Design review of a nanobody against a Brachyspira aalborgi creatinase N-terminal domain-containing protein

Target, the creatinase N-terminal domain-containing protein: MLKITESKENKKFDYDNRIKRLRNLTKETILITKNENIFYLTGFKGTAGWLLIHNSKKYLLVDSRYFEQATKITHKTSVVLASNNYEGALFCIFILIEYF

Starting nanobody, numbered sequentially rather than by an antibody scheme: QVQLVESGGGLVQAGGSLRLSCAASRRTAIIISMAWFRQAPGKEREFVAKIFWYNGGTTYGDSVKGRFTISRDKGKNTVYLQMDSLKPEDTAVYYCAAAAFSRYYDLYGSSIYWGQGTQVTVSS

Computed backbone of the complex, before any changes:
């Protein structure tokens, strides 16, 4: 259904602490679309992507141009191949996490 | 903030039909799904039906399958519950719920929003 790859540790920055600080500010499930914020939280530097934060779990939705790169460069991130249907991919993630 | 306004409740005889509506009023909300729940006096809130906004996929509680139909009108941000073959045990307050993202500065935060409920009473 969805193609999801879990990226490994990347210690270039303390991404875990960045997520922890975000979760201290809000417990809501968050969708982030600004590239600078996505880079800050995951290490992904591409020009297109959506980042869904649920609890402390990161789902990075990218197209095929970025999928392999994102899985190599991000820190402990579920990289999701959304290609040409970001809304559909987001919907599938909500099913996976049993959100509502 | 998403506000949900239910309508269409009322009194109906067993075997009858009723249609509930719930309109989502919001400014920058992105609706993920909408649902109906119900709560009868002295009982826990029960899931009735859910519809996913982007593709219209539906899920029903076992007690209403085949009798109730959930549908949506994306243009009006409105969800409907068509209730057919009503039974006295369907008597409850029916609540509309929505899972939606709302803008907060440069982010979209998601929450579950609830309507105030509408009473449905099915008499013998």
């Amino acid at each position: 259904m969805l193609k999801i790859t879990e990226s490994k540790e990347n210690k270039k920055f303390d991404y875990d602490n960045r997520i922890k600080r975000l979760r201290n500010l809000t417990k809501e499930t968050i969708l982030i679309t600004k590239n600078e914020n996505i880079f800050y939280l995951t290490g992904f530097k591409g020009t297109a992507g959506w980042l869904l934060i649920h609890n402390s779990k990161k789902y990075l939705l990218v197209d095929s141009r970025y999928f392999e790169q994102a899985t190599k460069i991000t820190h402990k991130t579920s990289v999701v191949l959304a290609s040409n249907n970001y809304e559909g991919a987001l919907f599938c993630i909500f099913i996976l996490i049993e959100y509502f | 903030q998403v506000q949900l306004v239910e309508s269409g409740g009322g009194l109906v005889q067993a075997g009858g039909s009723l249609r509930l509506s719930c309109a989502a009023s919001r400014r920058t909300a992105i609706i993920i799904s909408m649902a109906w729940f119900r709560q009868a006096p002295g009982k826990e809130r029960e899931f009735v039906a859910k519809i996913f906004w982007y593709n219209g996929g539906t899920t029903y509680g076992d007690s209403v399958k085949g009798r109730f139909t959930i549908s949506r009108d994306k243009g009006k941000n409105t969800v409907y519950l068509q209730m057919d073959s009503l039974k006295p045990e369907d008597t409850a307050v029916y609540y509309c719920a929505a899972a939606a993202f709302s803008r907060y500065y440069d982010l979209y935060g998601s929450s579950i929003y609830w309507g105030q409920g509408t009473q449905v009473t099915v008499s013998s």

All structures and outcomes described here were computed, and none was measured.

The first round replaced Gly109 in the binder's CDR3, and with Gly109→Leu, binding was expected to increase greatly. Glycine had only grazed target Glu28 and Thr29, whereas leucine packed against target Glu28 and Ile30. The added nonpolar contact probably outweighed a lost hydrogen bond between binder Ser111 and target Glu28. This variant became the template, the best design so far.

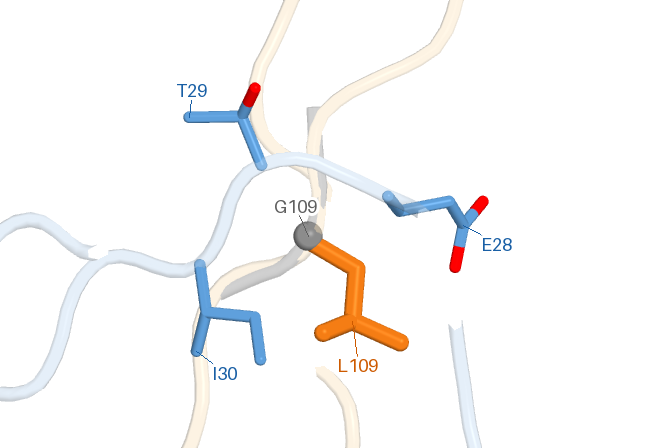
Gly109→Leu near target Glu28, Thr29 and Ile30, with the old side chain gray, the new one orange and the target's residues blue. Throughout, dashed lines are the polar contacts of just the one model drawn; a bond that most other predictions lack is treated as absent in the text.

Within the same loop, Ser110→Glu left predicted affinity about the same. Glutamate kept the backbone-to-backbone hydrogen bond with target Thr29 and gave up serine's additional bond to that backbone. It also packed against and hydrogen-bonded to target Tyr99, perhaps an even trade. The template kept serine.

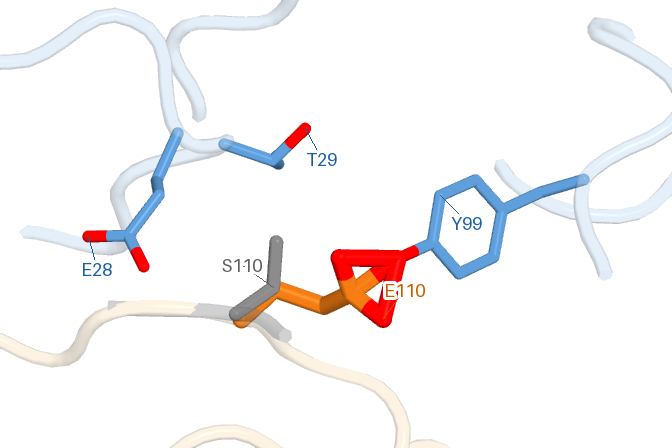
Ser110→Glu beside target Glu28, Thr29 and Tyr99.

The CDR2 variant Lys50→Arg was predicted to perform on par with the template. Both long, basic side chains lay against target Phe100. Arginine added a hydrogen bond to that residue's backbone, without evident benefit, and was not adopted.

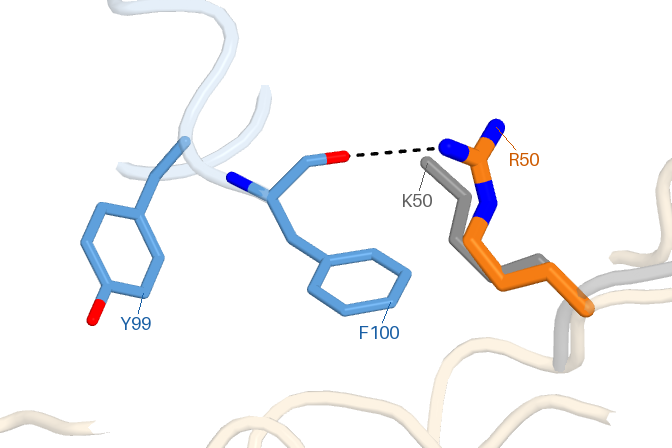
Lys50→Arg beside target Tyr99 and Phe100.

Applied to the template's CDR3, Asp106→Thr + Leu109→Asp strongly disfavored modelled binding. Asp106 had rested against target Lys34, and Leu109 against target Glu28 and Ile30, but the variant could not be placed reliably. Removing an acid beside a lysine and adding one beside a glutamate could each have hurt. The pair was dropped.

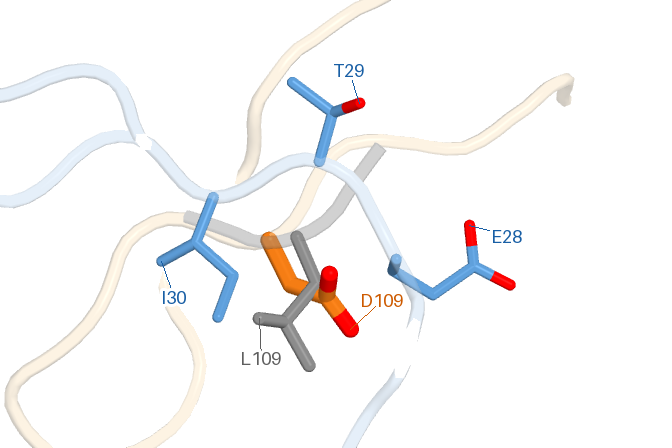
Leu109→Asp with target Glu28, Thr29 and Ile30.

Tyr54→Asn, in CDR2, weakened predicted binding. Tyrosine had hydrogen-bonded to target Asn85 and covered Glu87, Gly88 and Phe91 on a target helix. Asparagine only brushed Glu87 and was probably too short to span that surface, so tyrosine stayed.

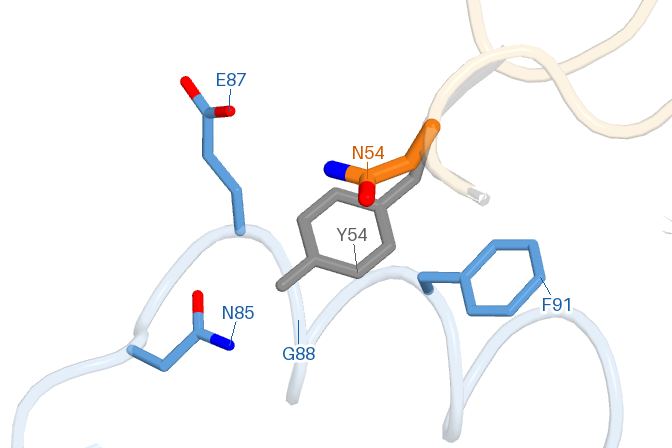
Tyr54→Asn with target Asn85, Glu87, Gly88 and Phe91.

The binder with Ile32→Leu + Leu107→Ile was expected to bind more avidly than the template. In CDR1, Leu32 kept the contact with target Phe94 and also reached target Phe100, which gained contacts with binder Ser33 and Phe52 and lost one with binder Ala99. In CDR3, Ile107 lay against the target's strand residues Ile30 and Ile32, as leucine had. Both replacements changed branching rather than size, suggesting a better fit of shape, though neither was tested alone. Both entered the template.

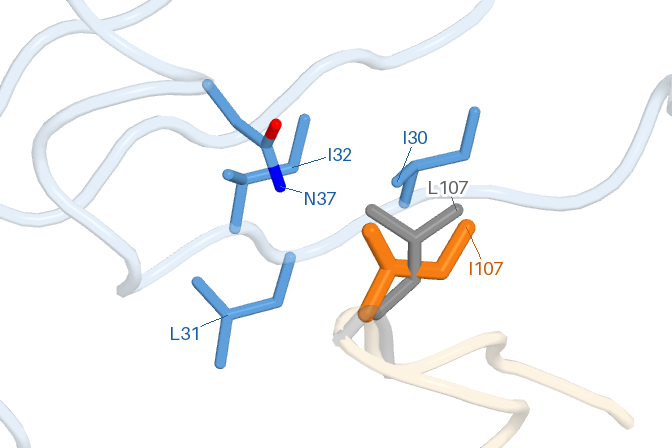
Leu107→Ile with target Ile30, Leu31, Ile32 and Asn37.

With Tyr54→Gly in the binder, binding was expected to fall far below that of the new template. Glycine made no lasting contact, giving up both the bond to target Asn85 and the helix packing. Binder Leu32, Ser33 and Phe52 also lost contact with target Phe100, suggesting that the tyrosine helped seat the surrounding loops. The template was unchanged.

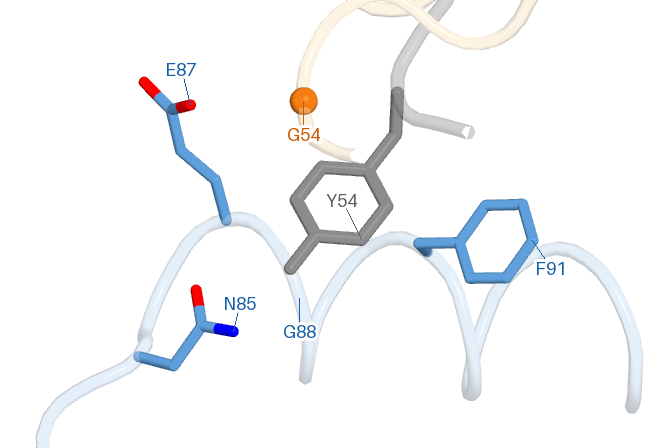
Tyr54→Gly with target Asn85, Glu87, Gly88 and Phe91.

Within the binder, Tyr54→Phe sharply decreased predicted affinity and was set aside. The ring lay against target Asn85, Glu87, Gly88 and Phe91, but without the hydroxyl it made no hydrogen bond to Asn85, and binder Ser33 parted from target Phe100. Ring packing alone therefore seemed insufficient, although the contacts did not explain why asparagine had cost less on the earlier template.

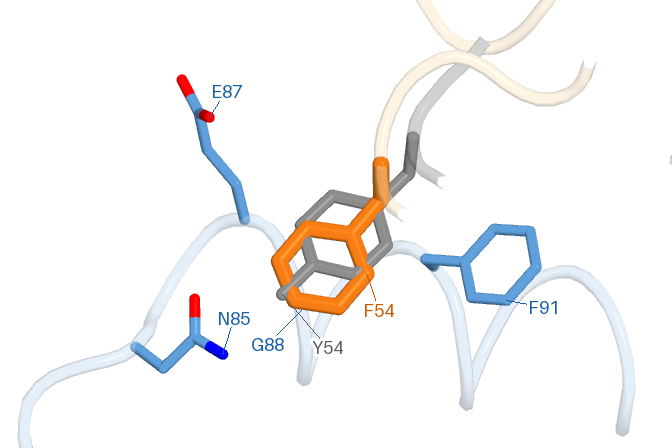
Tyr54→Phe with target Asn85, Glu87, Gly88 and Phe91.

The CDR2 variant Lys50→Met + Tyr54→Ser performed far worse than the template in the predictions and was discarded. No dependable bound arrangement emerged. Lysine had only skimmed target Phe100 in this template, while tyrosine had engaged target Asn85 and the helix. The result was consistent with earlier losses of the tyrosine, but methionine's share remained unknown.

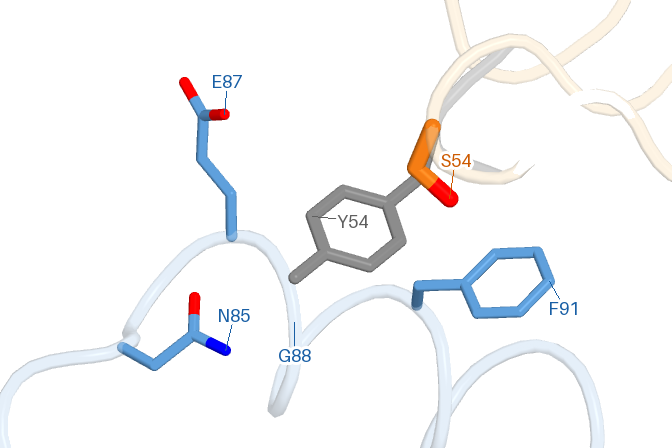
Tyr54→Ser, overlaid on the earlier design's pose, with target Asn85, Glu87, Gly88 and Phe91.

Applied to the template, Leu32→Phe + Leu109→Ile heavily disfavored computed binding. Phe32 kept target Phe94 and reached target Phe91 and Tyr99, but lost Phe100, around which other binder contacts rearranged. Ile109 kept target Glu28 and lost target Ile30. Extra bulk in CDR1, altered branching in CDR3 or both may have spoiled the fit, and both leucines stayed.

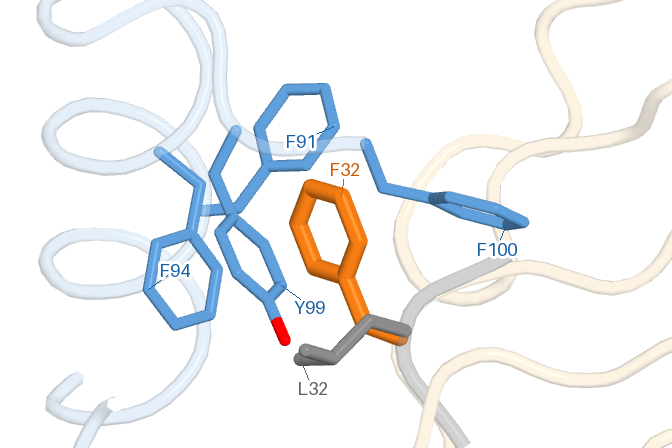
Leu32→Phe among target Phe91, Phe94, Tyr99 and Phe100.

Asn55→Tyr + Leu109→Tyr greatly weakened predicted binding. In CDR2, Asn55 had packed against target Phe91, whereas tyrosine only grazed it and nearby residues. Binder Tyr109 added target Thr26 to leucine's contacts. Elsewhere, binder Leu32 and Phe52 lost target Phe100, and binder Ile107 lost target Ile32. The larger rings may have displaced existing packing, and neither was kept.

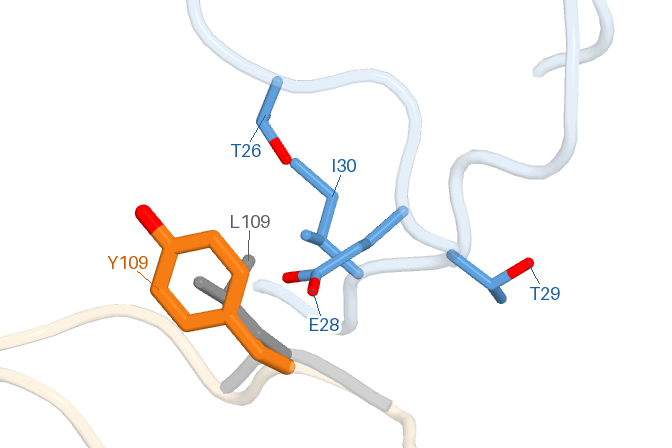
Leu109→Tyr with target Thr26, Glu28, Thr29 and Ile30.

The binder with Tyr54→Gln + Leu109→Glu was expected to bind far less avidly than the template and was not pursued. Its placement was too uncertain to assign contacts. Plausible causes were removing the ring from the target helix and substituting a negative charge for leucine beside target Glu28.

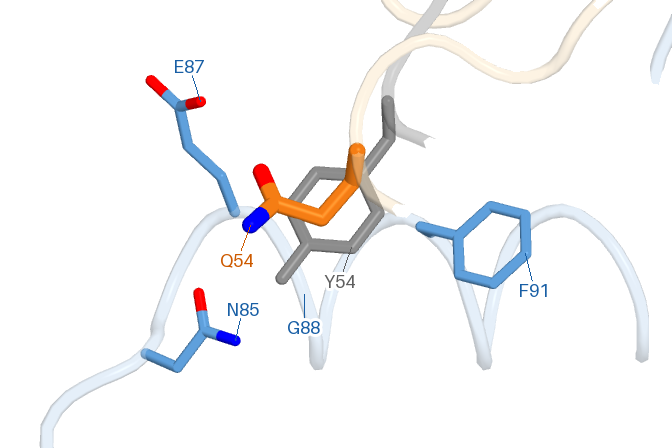
Tyr54→Gln with target Asn85, Glu87, Gly88 and Phe91.

Once Phe52→Asn was made in CDR2, binding was expected to decrease steeply. Phenylalanine had bridged target Phe91 and Phe100, while asparagine reached only Phe91. Binder Leu32 lost target Phe100 and binder Asn55 lost target Phe91, although binder Ala99 and Ile112 picked up Phe100. A small polar amide probably suited this aromatic patch poorly, and phenylalanine stayed.

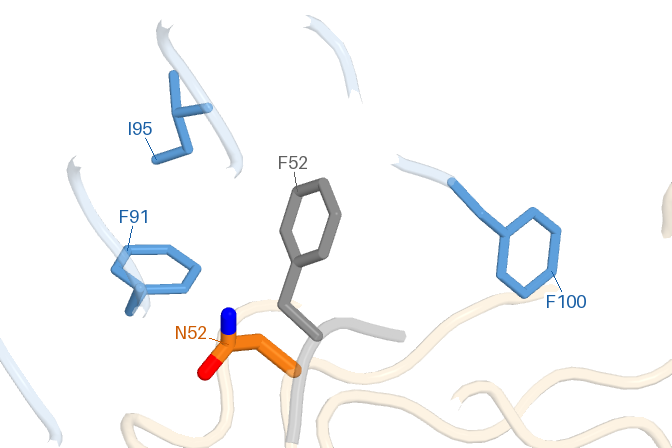
Phe52→Asn with target Phe91, Ile95 and Phe100.

Within CDR3, Ser111→Thr decreased predicted affinity and was not adopted. Serine had lightly touched target Glu28 and Tyr99, and threonine brushed only Glu28, which explained little. The effect may have been indirect, since target Phe100 exchanged its contacts with binder Leu32 and Phe52 for ones with binder Lys50 and Ala99.

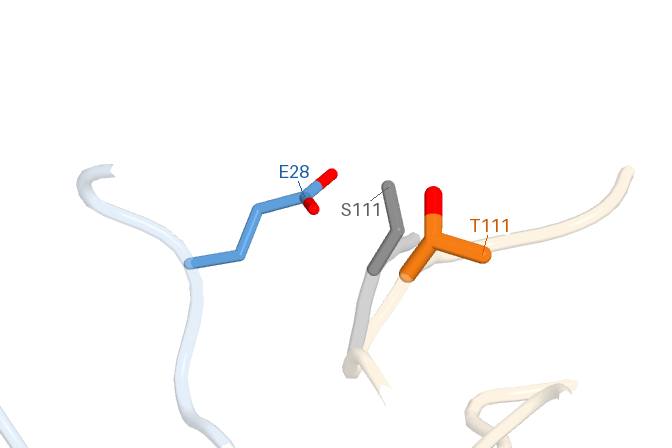
Ser111→Thr beside target Glu28.

The CDR3 variant Ser110→Leu was predicted to perform better than the template. Serine's side chain had here hydrogen-bonded to target Tyr99 and the backbone of target Thr29. Leucine gave up those bonds, kept the backbone pairing and packed against target Thr29, Phe94 and Tyr99. Covering these rings apparently outweighed both the lost bonds and a lost contact between binder Leu109 and target Ile30. The replacement joined the template.

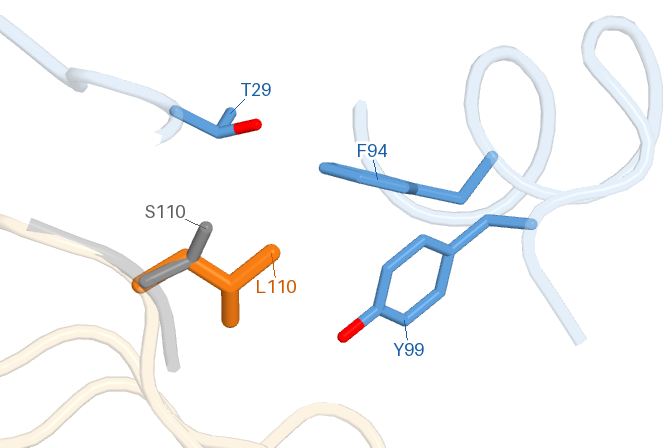
Ser110→Leu with target Thr29, Phe94 and Tyr99.

Applied to that template, Phe101→Leu + Ile107→Pro strongly disfavored modelled binding and left no trustworthy complex. In CDR3, Phe101 had nestled among target Thr29, Ile30, Leu31, Leu52 and Phe94, and Ile107 had covered target Ile30 and Ile32. Leucine may have underfilled the first site, or proline may have distorted the adjacent backbone pairing of binder Tyr108 with target Leu31. Neither was retained.

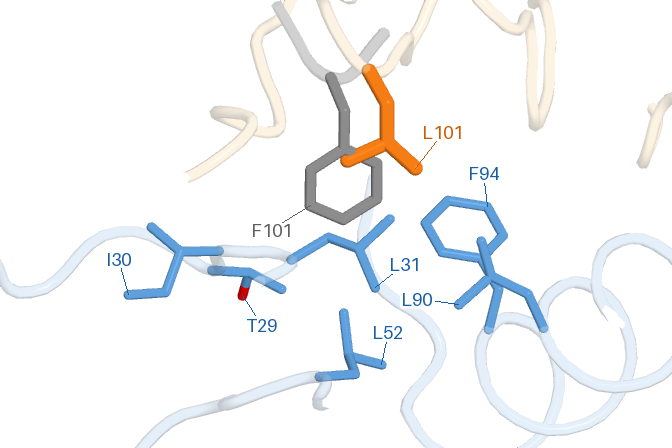
Phe101→Leu among target Thr29, Ile30, Leu31, Leu52, Leu90 and Phe94.

Ile107→Phe, in CDR3, had essentially no effect on predicted binding. The ring covered the same target residues, Ile30 and Ile32. Binder Leu109 regained target Ile30 while binder Asp106 lost a hydrogen bond to target Asn37, changes that may have cancelled. The template kept isoleucine.

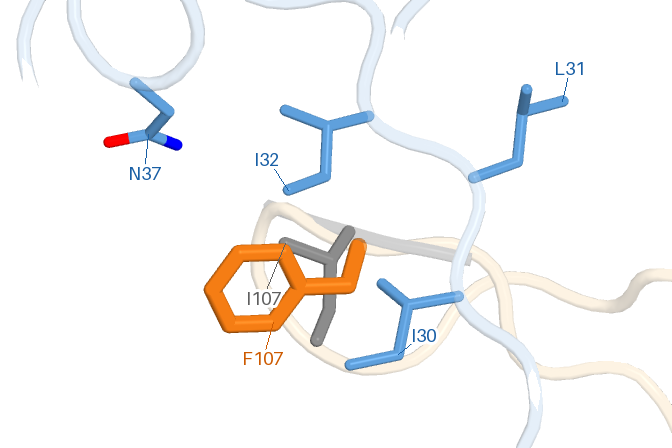
Ile107→Phe with target Ile30, Leu31, Ile32 and Asn37.

The best design overall carried Ile32→Leu + Leu107→Ile + Gly109→Leu + Ser110→Leu. It was predicted to bind far better than the starting nanobody, with a confidently modelled interface.

Final sequence: QVQLVESGGGLVQAGGSLRLSCAASRRTAIILSMAWFRQAPGKEREFVAKIFWYNGGTTYGDSVKGRFTISRDKGKNTVYLQMDSLKPEDTAVYYCAAAAFSRYYDIYLLSIYWGQGTQVTVSS

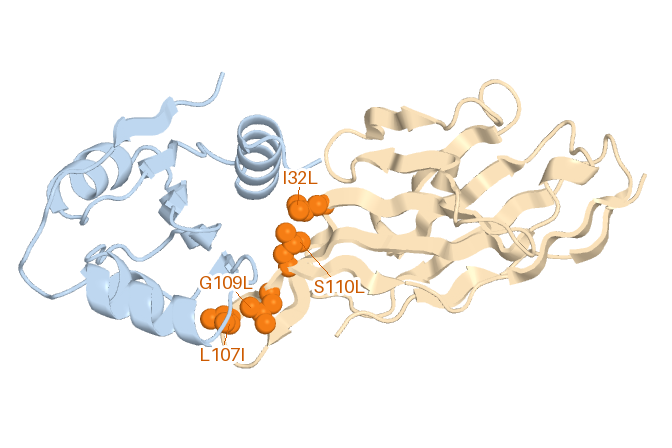
The whole final complex, with the target pale blue, the binder pale orange and the side chains that differ from the start as orange spheres.

Taken together, the predictions favored a CDR3 that paired its backbone with the target, through binder Tyr108 to target Leu31 and binder Leu110 to target Thr29, and surrounded that pairing with nonpolar side chains. Leucine was preferred at binder positions 109 and 110, and isoleucine or phenylalanine served at 107. Binder Phe101 made broad contacts, though it was never replaced alone. Against target Phe91, Phe94 and Phe100, the predictions favored binder Leu32 and Phe52, along with Tyr54, which offered both a ring for the target helix and a hydroxyl for target Asn85.

The predictions disfavored every tested replacement of binder Tyr54, as well as asparagine at 52 and threonine at 111. They also argued against acids at binder position 109, larger rings at 32, 55 or 109, and proline at 107, though that evidence came only from paired replacements.